# Mutating a nanobody against Mediator subunit 31

The target is Mediator of RNA polymerase II transcription subunit 31 from Ostreococcus: MPTDAPTPPTDAERFELELEFVQALANPAYAHFLAVEGFLDDDRLIQFIHHLQYFERPEYARYVLYPHALAFRRALTSRRFRRAMANPRFARRCAETQRATWARGPGRGARDVDA

The starting binder is a nanobody: QVQLQESGGGLVQAGGSLRLSCAASGTTSNFISAGWYRQAPGKEREFVAAILGRIFTLYADSVKGRFTISRDNAKNTVYLQMNSLKPEDTAVYYCAVIGLDRDGGYLRLYWGQGTQVTVSS

Predicted complex (target, then binder):
Amino acid sequence: MPTDAPTPPTDAERFELELEFVQALANPAYAHFLAVEGFLDDDRLIQFIHHLQYFERPEYARYVLYPHALAFRRALTSRRFRRAMANPRFARRCAETQRATWARGPGRGARDVDA
Amino acid sequence: QVQLQESGGGLVQAGGSLRLSCAASGTTSNFISAGWYRQAPGKEREFVAAILGRIFTLYADSVKGRFTISRDNAKNTVYLQMNSLKPEDTAVYYCAVIGLDRDGGYLRLYWGQGTQVTVSS
């Protein structure tokens, strides 16, 4: 039954919001903020991150603009990775890889402030 | 540069309701996440509510069930609906947002100036 997993108009709006969020999670500065503020210790958010694994299925992965987002979401399911994200040096290393990707995007000379 | 303007505070009797608004200007991008914090006189600023992305909401235990955070991306505005207000909710309420700056590509945390909420018994 692959055709229409989130397909009522209300579900379509929810799909778009979840797609936006899974891609936002791939921003290391944002993930660092979530870690420092304790959000990555909240089981409700962790369960939601697990829910977003459906984007790894081919029928949904095709909508993900940043392929590294799926790998980053998967990494966030690891407690060790979430603890590491609270470390600003670790988050900065992630962000340096991300800056190379963003430099090819619409922003010119973009940089993360602390990540 | 992003500028935040809170509104909707005021004086209300216990049990009453208020709706706070926080309008963001100076950016063409939607903010990634938004939140509300509050500070009573002589106390540290404390977390009230957050909306992560446009879909995932979190609340401090002291306000869960009474407060609702939401956002309207077309207006670049975040809201806090506060019901069943108690005197201990009295504080200055600050909006905070995380978004890309105008030059794009890096995250900034922005704070509003605050709006006073006073709940009388």

The site is mostly helical. It presents nonpolar and aromatic target residues, including Leu17, Phe21, Tyr30, Phe33, Leu34, Phe39, Leu45 and Phe48, alongside charged ones such as Glu20, Glu37 and Arg44. The nanobody meets it with its three binding loops, CDR1 to CDR3, and part of its framework. Numbering is sequential along each chain and follows no antibody scheme.

All structures here are computer models, and the binding outcomes are predicted from them, not measured. Each step mutates the template, the best design up to that point, and is compared with it.

## Step 1. Gly53 to Asp

The binder's Gly53, in CDR2, only grazes the target's Phe21 and Tyr30. With Asp, predicted binding is weaker, and the model finds no reliable placement for the binder. The position may lack room for a side chain, or need a backbone shape that favors glycine.

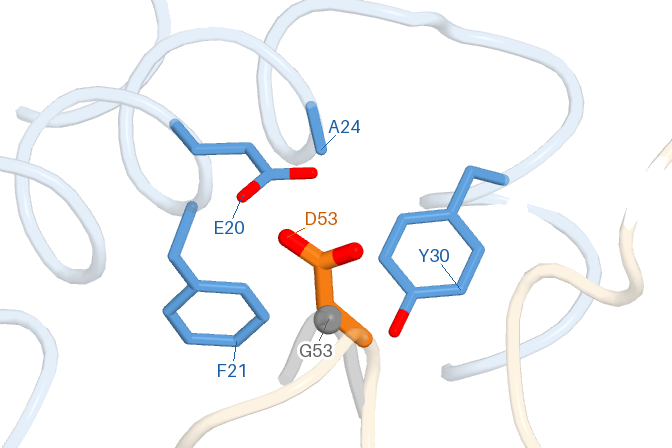
Gly53 to Asp near target Glu20, Phe21, Ala24 and Tyr30, with the old residue gray, the new one orange and the target's residues blue. These views use one predicted model apiece and draw its polar contacts as dashes; some don't hold up in repeat predictions, and the text doesn't count them.

## Step 2. Arg54 to Ser

Arg54 of CDR2 lies against target Leu17 and Glu20, forming a salt bridge with the latter. Serine leaves predicted binding about the same, so the template keeps Arg. Ser54 touches only Leu17. The salt bridge apparently adds little, as is common where water competes for the charges.

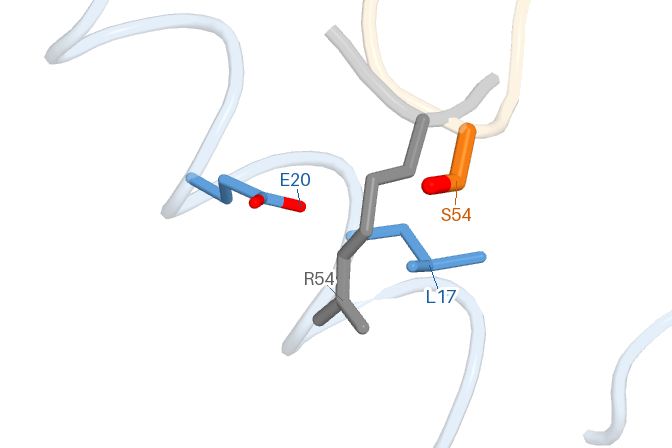
Arg54 to Ser, with target Leu17 and Glu20.

## Step 3. Ile98 to Leu

In CDR3, Ile98 rests on target Phe33. Predicted binding is much stronger with Leu, and this design becomes the template. Leu98 reaches both Tyr30 and Phe33, while binder Leu52 gains a contact with target Phe39. Leucine branches one carbon farther from the backbone than isoleucine, which probably lets it fit against both rings.

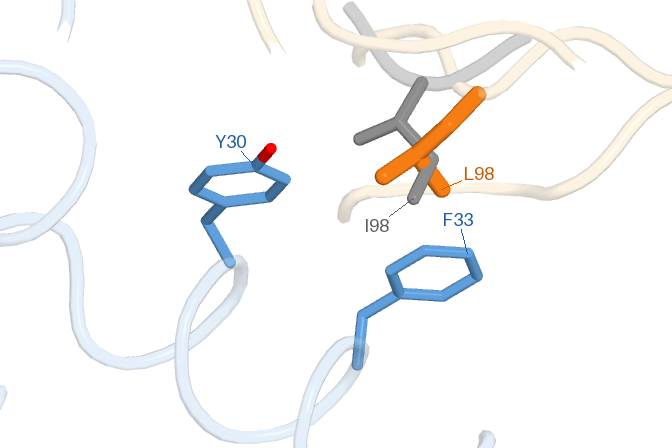
Ile98 to Leu, with target Tyr30 and Phe33.

## Step 4. Gly53 to Ala

This mutation adds a single methyl group to the glycine that skims target Phe21 and Tyr30. Predicted binding becomes much weaker, and the binder's placement is uncertain. Since uncharged Ala fails as well as Asp, crowding or backbone geometry is a likelier cause than charge.

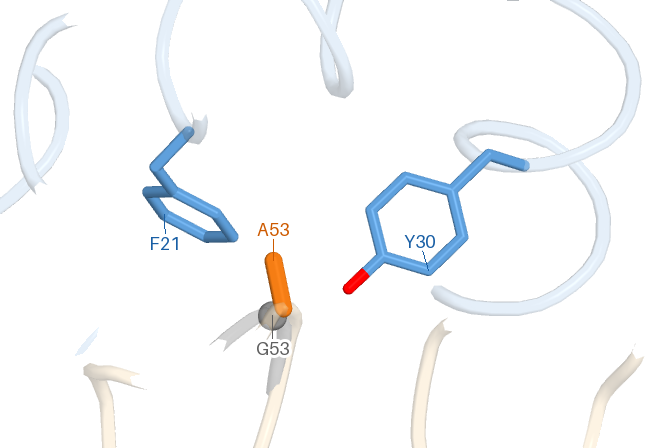
Gly53 to Ala, with target Phe21 and Tyr30.

## Step 5. Ser29 to Phe and Leu100 to Gln

Neither Ser29 in CDR1 nor Leu100 in CDR3 has a consistent contact with the target. Together the mutations give stronger predicted binding, and both enter the template. The new residues make no lasting contact either, so the interface offers no explanation, and neither mutation can be credited alone.

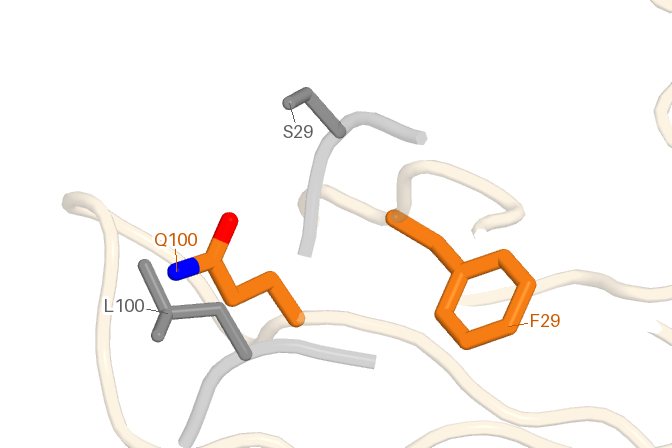
Ser29 to Phe and Leu100 to Gln, with no target residue near enough to draw.

## Step 6. Leu52 to Gly

Leu52 of CDR2 sits among target Phe21, Leu34, Phe39 and Leu45. With glycine, predicted binding is much weaker, and no dependable complex emerges. Removing the side chain probably leaves a cavity in a nonpolar cluster that leucine fits closely.

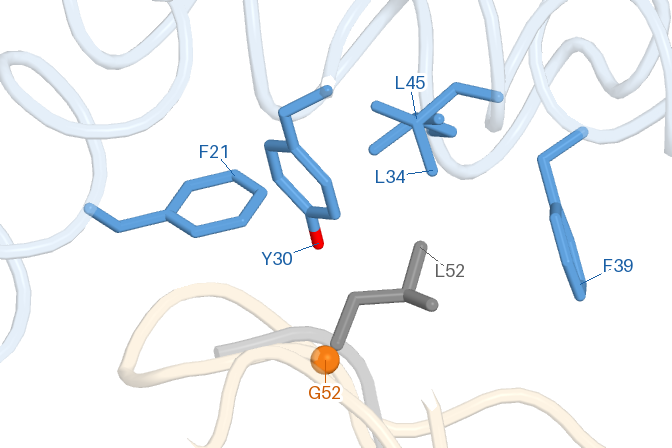
Leu52 to Gly, overlaid on the template's pose, with target Phe21, Tyr30, Leu34, Phe39 and Leu45.

## Step 7. Phe56 to Ser

The ring of Phe56, also in CDR2, lies against target Arg44, Leu45 and Phe48. Serine makes predicted binding much weaker and leaves the binding geometry unresolved. A small polar residue presumably cannot replace the broad, well-fitted surface of a phenyl ring.

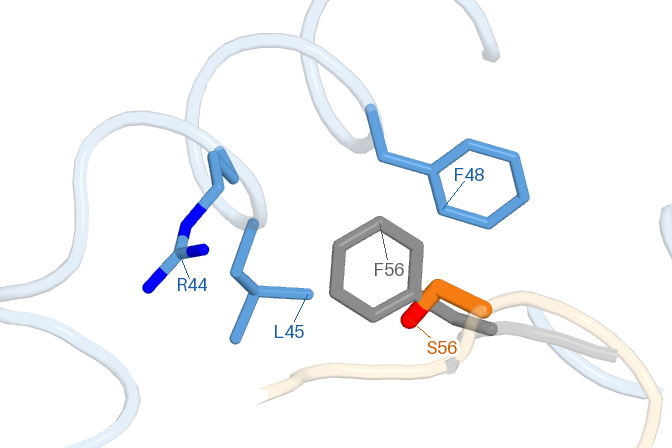
Phe56 to Ser, overlaid on the template's pose, with target Arg44, Leu45 and Phe48.

## Step 8. Ile55 to Tyr

Ile55 of CDR2 contacts target Arg14, Leu17, Phe21 and Phe48. The Tyr variant has weaker predicted binding. It retains the other contacts but loses Phe21, suggesting that a long, flat ring suits this spot less well than a compact nonpolar side chain.

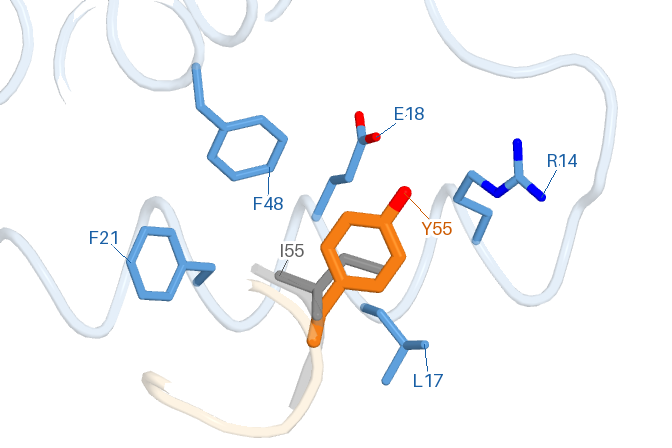
Ile55 to Tyr, with target Arg14, Leu17, Glu18, Phe21 and Phe48.

## Step 9. Phe56 to Tyr and Leu107 to Phe

Phe56 covers target Arg44, Leu45 and Phe48, while Leu107 of CDR3 touches Ala29 and Tyr30. Predicted binding is much weaker for the pair, and the model cannot place the binder with confidence. Either enlarged side chain could crowd the interface, but their effects cannot be separated.

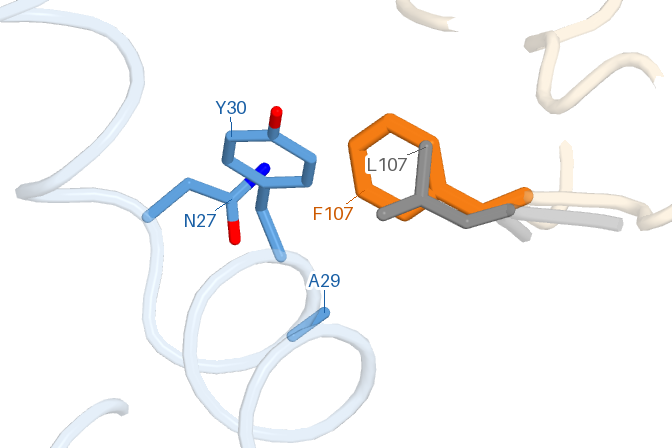
Leu107 to Phe, overlaid on the template's pose, with target Asn27, Ala29 and Tyr30.

## Step 10. Ile55 to Asn

Here an amide replaces the isoleucine lying against target Arg14, Leu17, Phe21 and Phe48. The result is much weaker predicted binding, without a trustworthy pose. Asn is close to Ile in size, so polarity is the likely problem. Taken with Tyr, it suggests that both shape and hydrophobicity matter.

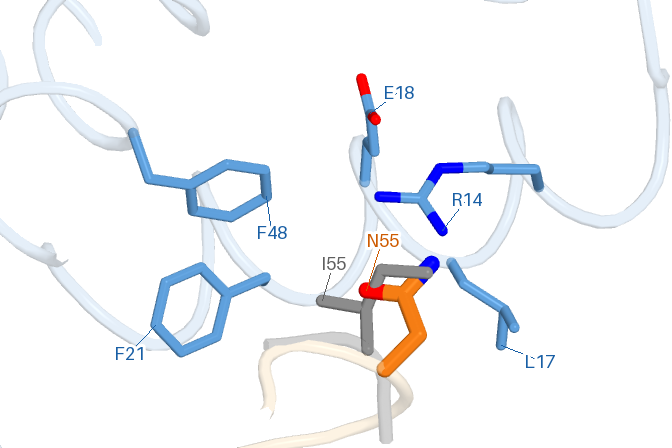
Ile55 to Asn, overlaid on the template's pose, with target Arg14, Leu17, Glu18, Phe21 and Phe48.

## Step 11. Phe56 to Asn

An amide now takes the place of the ring beside target Arg44, Leu45 and Phe48. Predicted binding is much weaker, and the binder has no well-defined position. Asn, like Ser, probably supplies too little nonpolar surface to cover this patch.

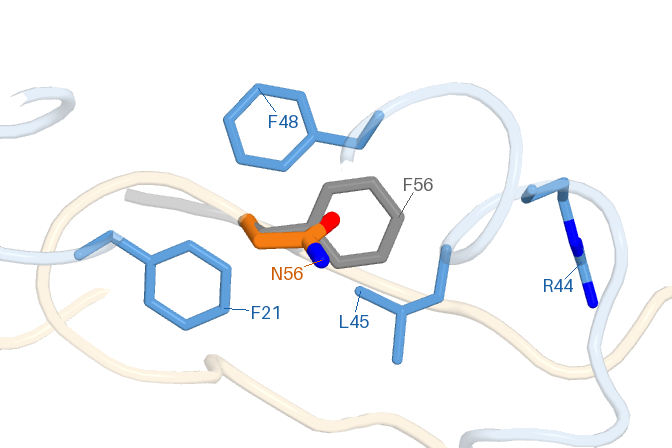
Phe56 to Asn, overlaid on the template's pose, with target Phe21, Arg44, Leu45 and Phe48.

## Step 12. Leu52 to Phe

Leu52 touches target Phe21, Leu34, Phe39 and Leu45. Phenylalanine gives much weaker predicted binding. The ring keeps the other contacts but misses Leu45, and binder Ala50 loses its contact with target Phe39. With Gly apparently too small and Phe too bulky, the cluster seems to select for size.

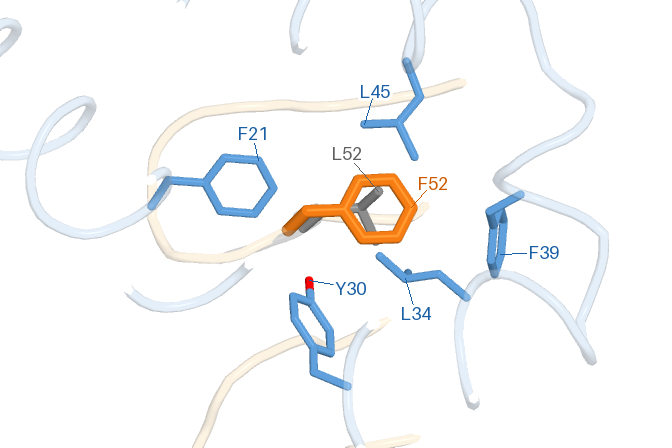
Leu52 to Phe, with target Phe21, Tyr30, Leu34, Phe39 and Leu45.

## Step 13. Phe56 to Trp

This mutation enlarges the aromatic group facing target Arg44, Leu45 and Phe48. Predicted binding turns out much weaker, and the modeled arrangement is unreliable. Aromatic character alone is evidently insufficient, perhaps because the indole is too wide for the space.

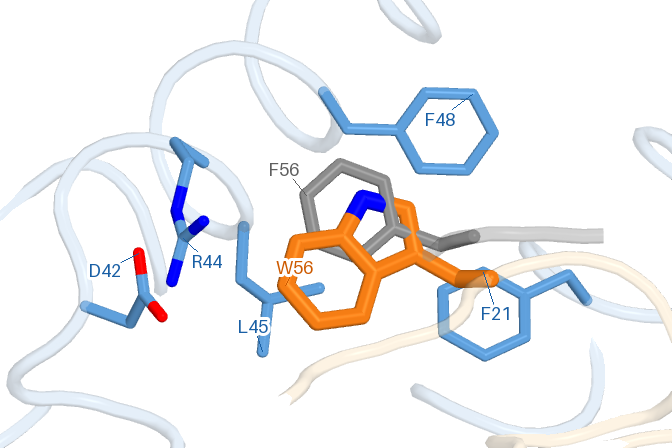
Phe56 to Trp, with target Phe21, Asp42, Arg44, Leu45 and Phe48.

## Step 14. Phe56 to Val

Valine offers a small, branched hydrocarbon where Phe56 meets target Arg44, Leu45 and Phe48. Much weaker binding is predicted, with no convincing placement. Valine is probably too short to span the patch. The variants at this position together point to a need for phenylalanine's particular size and shape.

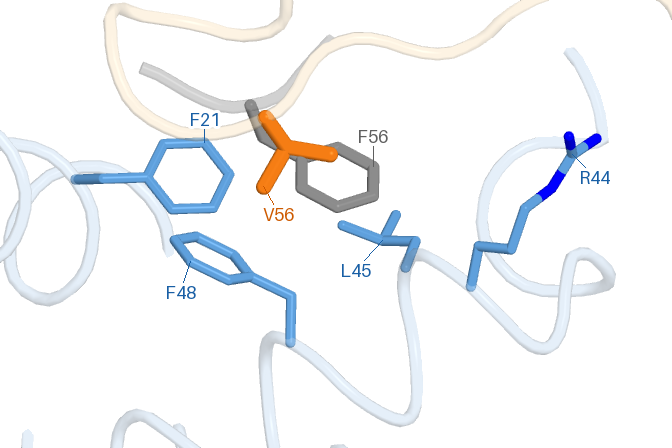
Phe56 to Val, overlaid on the template's pose, with target Phe21, Arg44, Leu45 and Phe48.

## Step 15. Ser33 to Ala

Ser33 of CDR1 forms a hydrogen bond with target Tyr30. With Ala, predicted binding is much weaker. Ala33 only brushes Tyr30 and Phe33, while the backbones of binder Ile32 and Gly53 gain hydrogen bonds to Tyr30. These apparently do not make up for the missing serine hydroxyl.

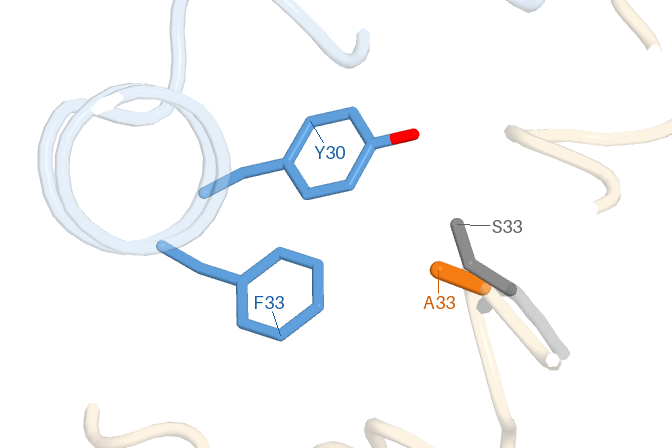
Ser33 to Ala, with target Tyr30 and Phe33.

## Step 16. Leu109 to Lys

Leu109 of CDR3 leans on target Phe33. Lysine makes predicted binding stronger and joins the template. Lys109 gives up Phe33 to lie along target Glu37 and form a salt bridge with it. The long, positive side chain probably suits this spot because it can reach an acid beside the aromatic patch.

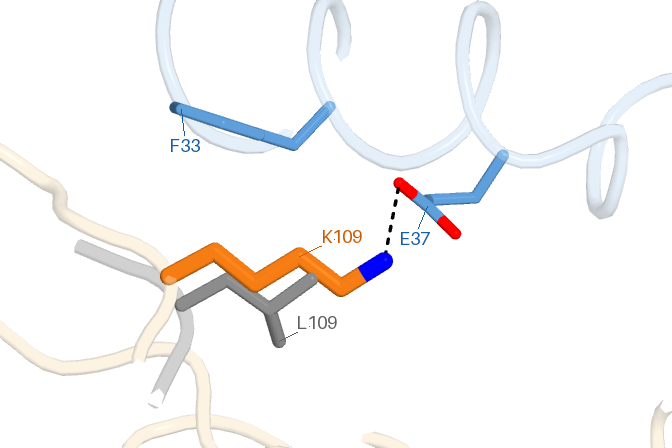
Leu109 to Lys, with target Phe33 and Glu37.

## Step 17. Phe31 to Ile

Phe31, in CDR1, has no persistent contact with the target. Predicted binding is stronger with Ile, which is carried forward. Ile31 also stays clear of the target, so contacts do not explain the gain.

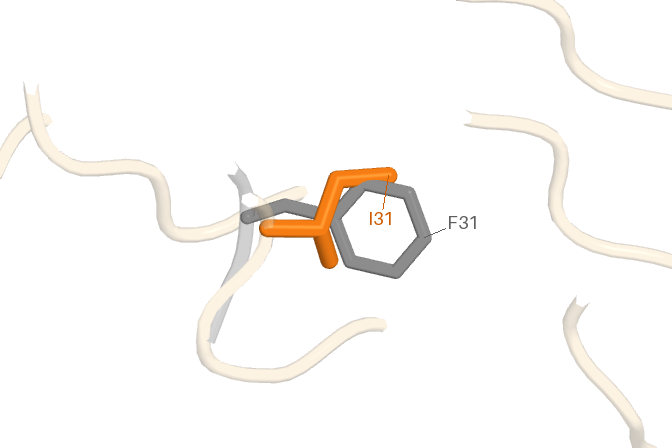
Phe31 to Ile, with the earlier binder overlaid on the new pose and no target residue near enough to draw.

## Step 18. Ile32 to Gln and Leu58 to Tyr

Ile32 of CDR1 touches target Tyr30, and Leu58 of CDR2 contacts Phe39, Asp42 and Arg44. The double mutation has much weaker predicted binding. Both new residues keep those partners, and Tyr58 adds a hydrogen bond to Asp42, but the backbone of binder Tyr59 loses its hydrogen bond to target Arg44. That loss or the polarity of Gln32 may contribute, though neither mutation is isolated.

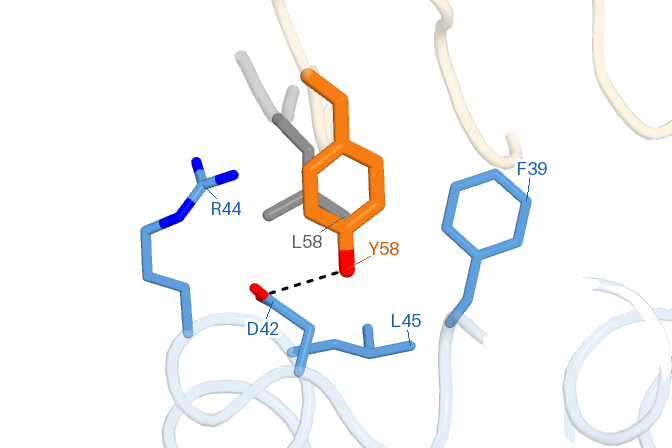
Leu58 to Tyr, with target Phe39, Asp42, Arg44 and Leu45.

## The final design

The best design is the template from step 17, carrying Ser29 to Phe, Phe31 to Ile, Ile98 to Leu, Leu100 to Gln and Leu109 to Lys. Its predicted binding is much stronger than the starting nanobody's, and its interface is modeled with confidence.

Its sequence is: QVQLQESGGGLVQAGGSLRLSCAASGTTFNIISAGWYRQAPGKEREFVAAILGRIFTLYADSVKGRFTISRDNAKNTVYLQMNSLKPEDTAVYYCAVLGQDRDGGYLRKYWGQGTQVTVSS

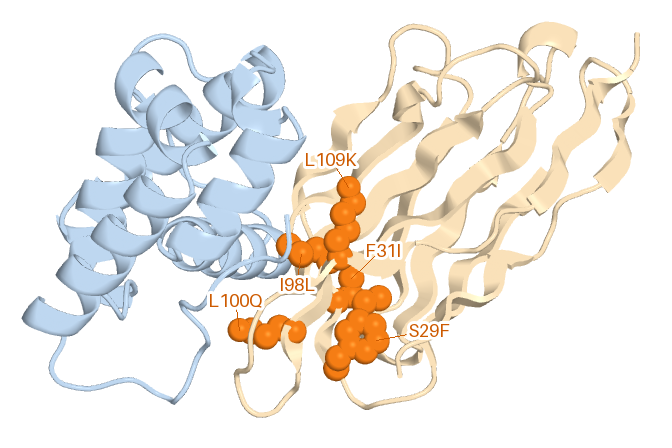
The final complex, with the target pale blue, the binder pale orange and the side chains that differ from the start as orange spheres.

## What this target wants from a binder

The predictions favor a closely fitted nonpolar CDR2. Leu52 fills the cluster of target Phe21, Leu34, Phe39 and Leu45, compact Ile55 meets Leu17, Phe21 and Phe48, and Phe56 covers Arg44, Leu45 and Phe48. Position 53 is best left as glycine.

Around target Tyr30, the models favor a hydrogen-bonding serine at binder position 33 and a leucine at 98 that also reaches target Phe33. Charge counts selectively: Lys109 opposite target Glu37 strengthens predicted binding, whereas the salt bridge from binder Arg54 to Glu20 appears dispensable. The changes at 29, 31 and 100 are favored without an evident contact, and those at 29 and 100 only as a pair.

The predictions argue against adding a side chain at 53, removing the hydroxyl at 33, shrinking or enlarging residues 52 and 56, and placing polar groups at 55 or 56.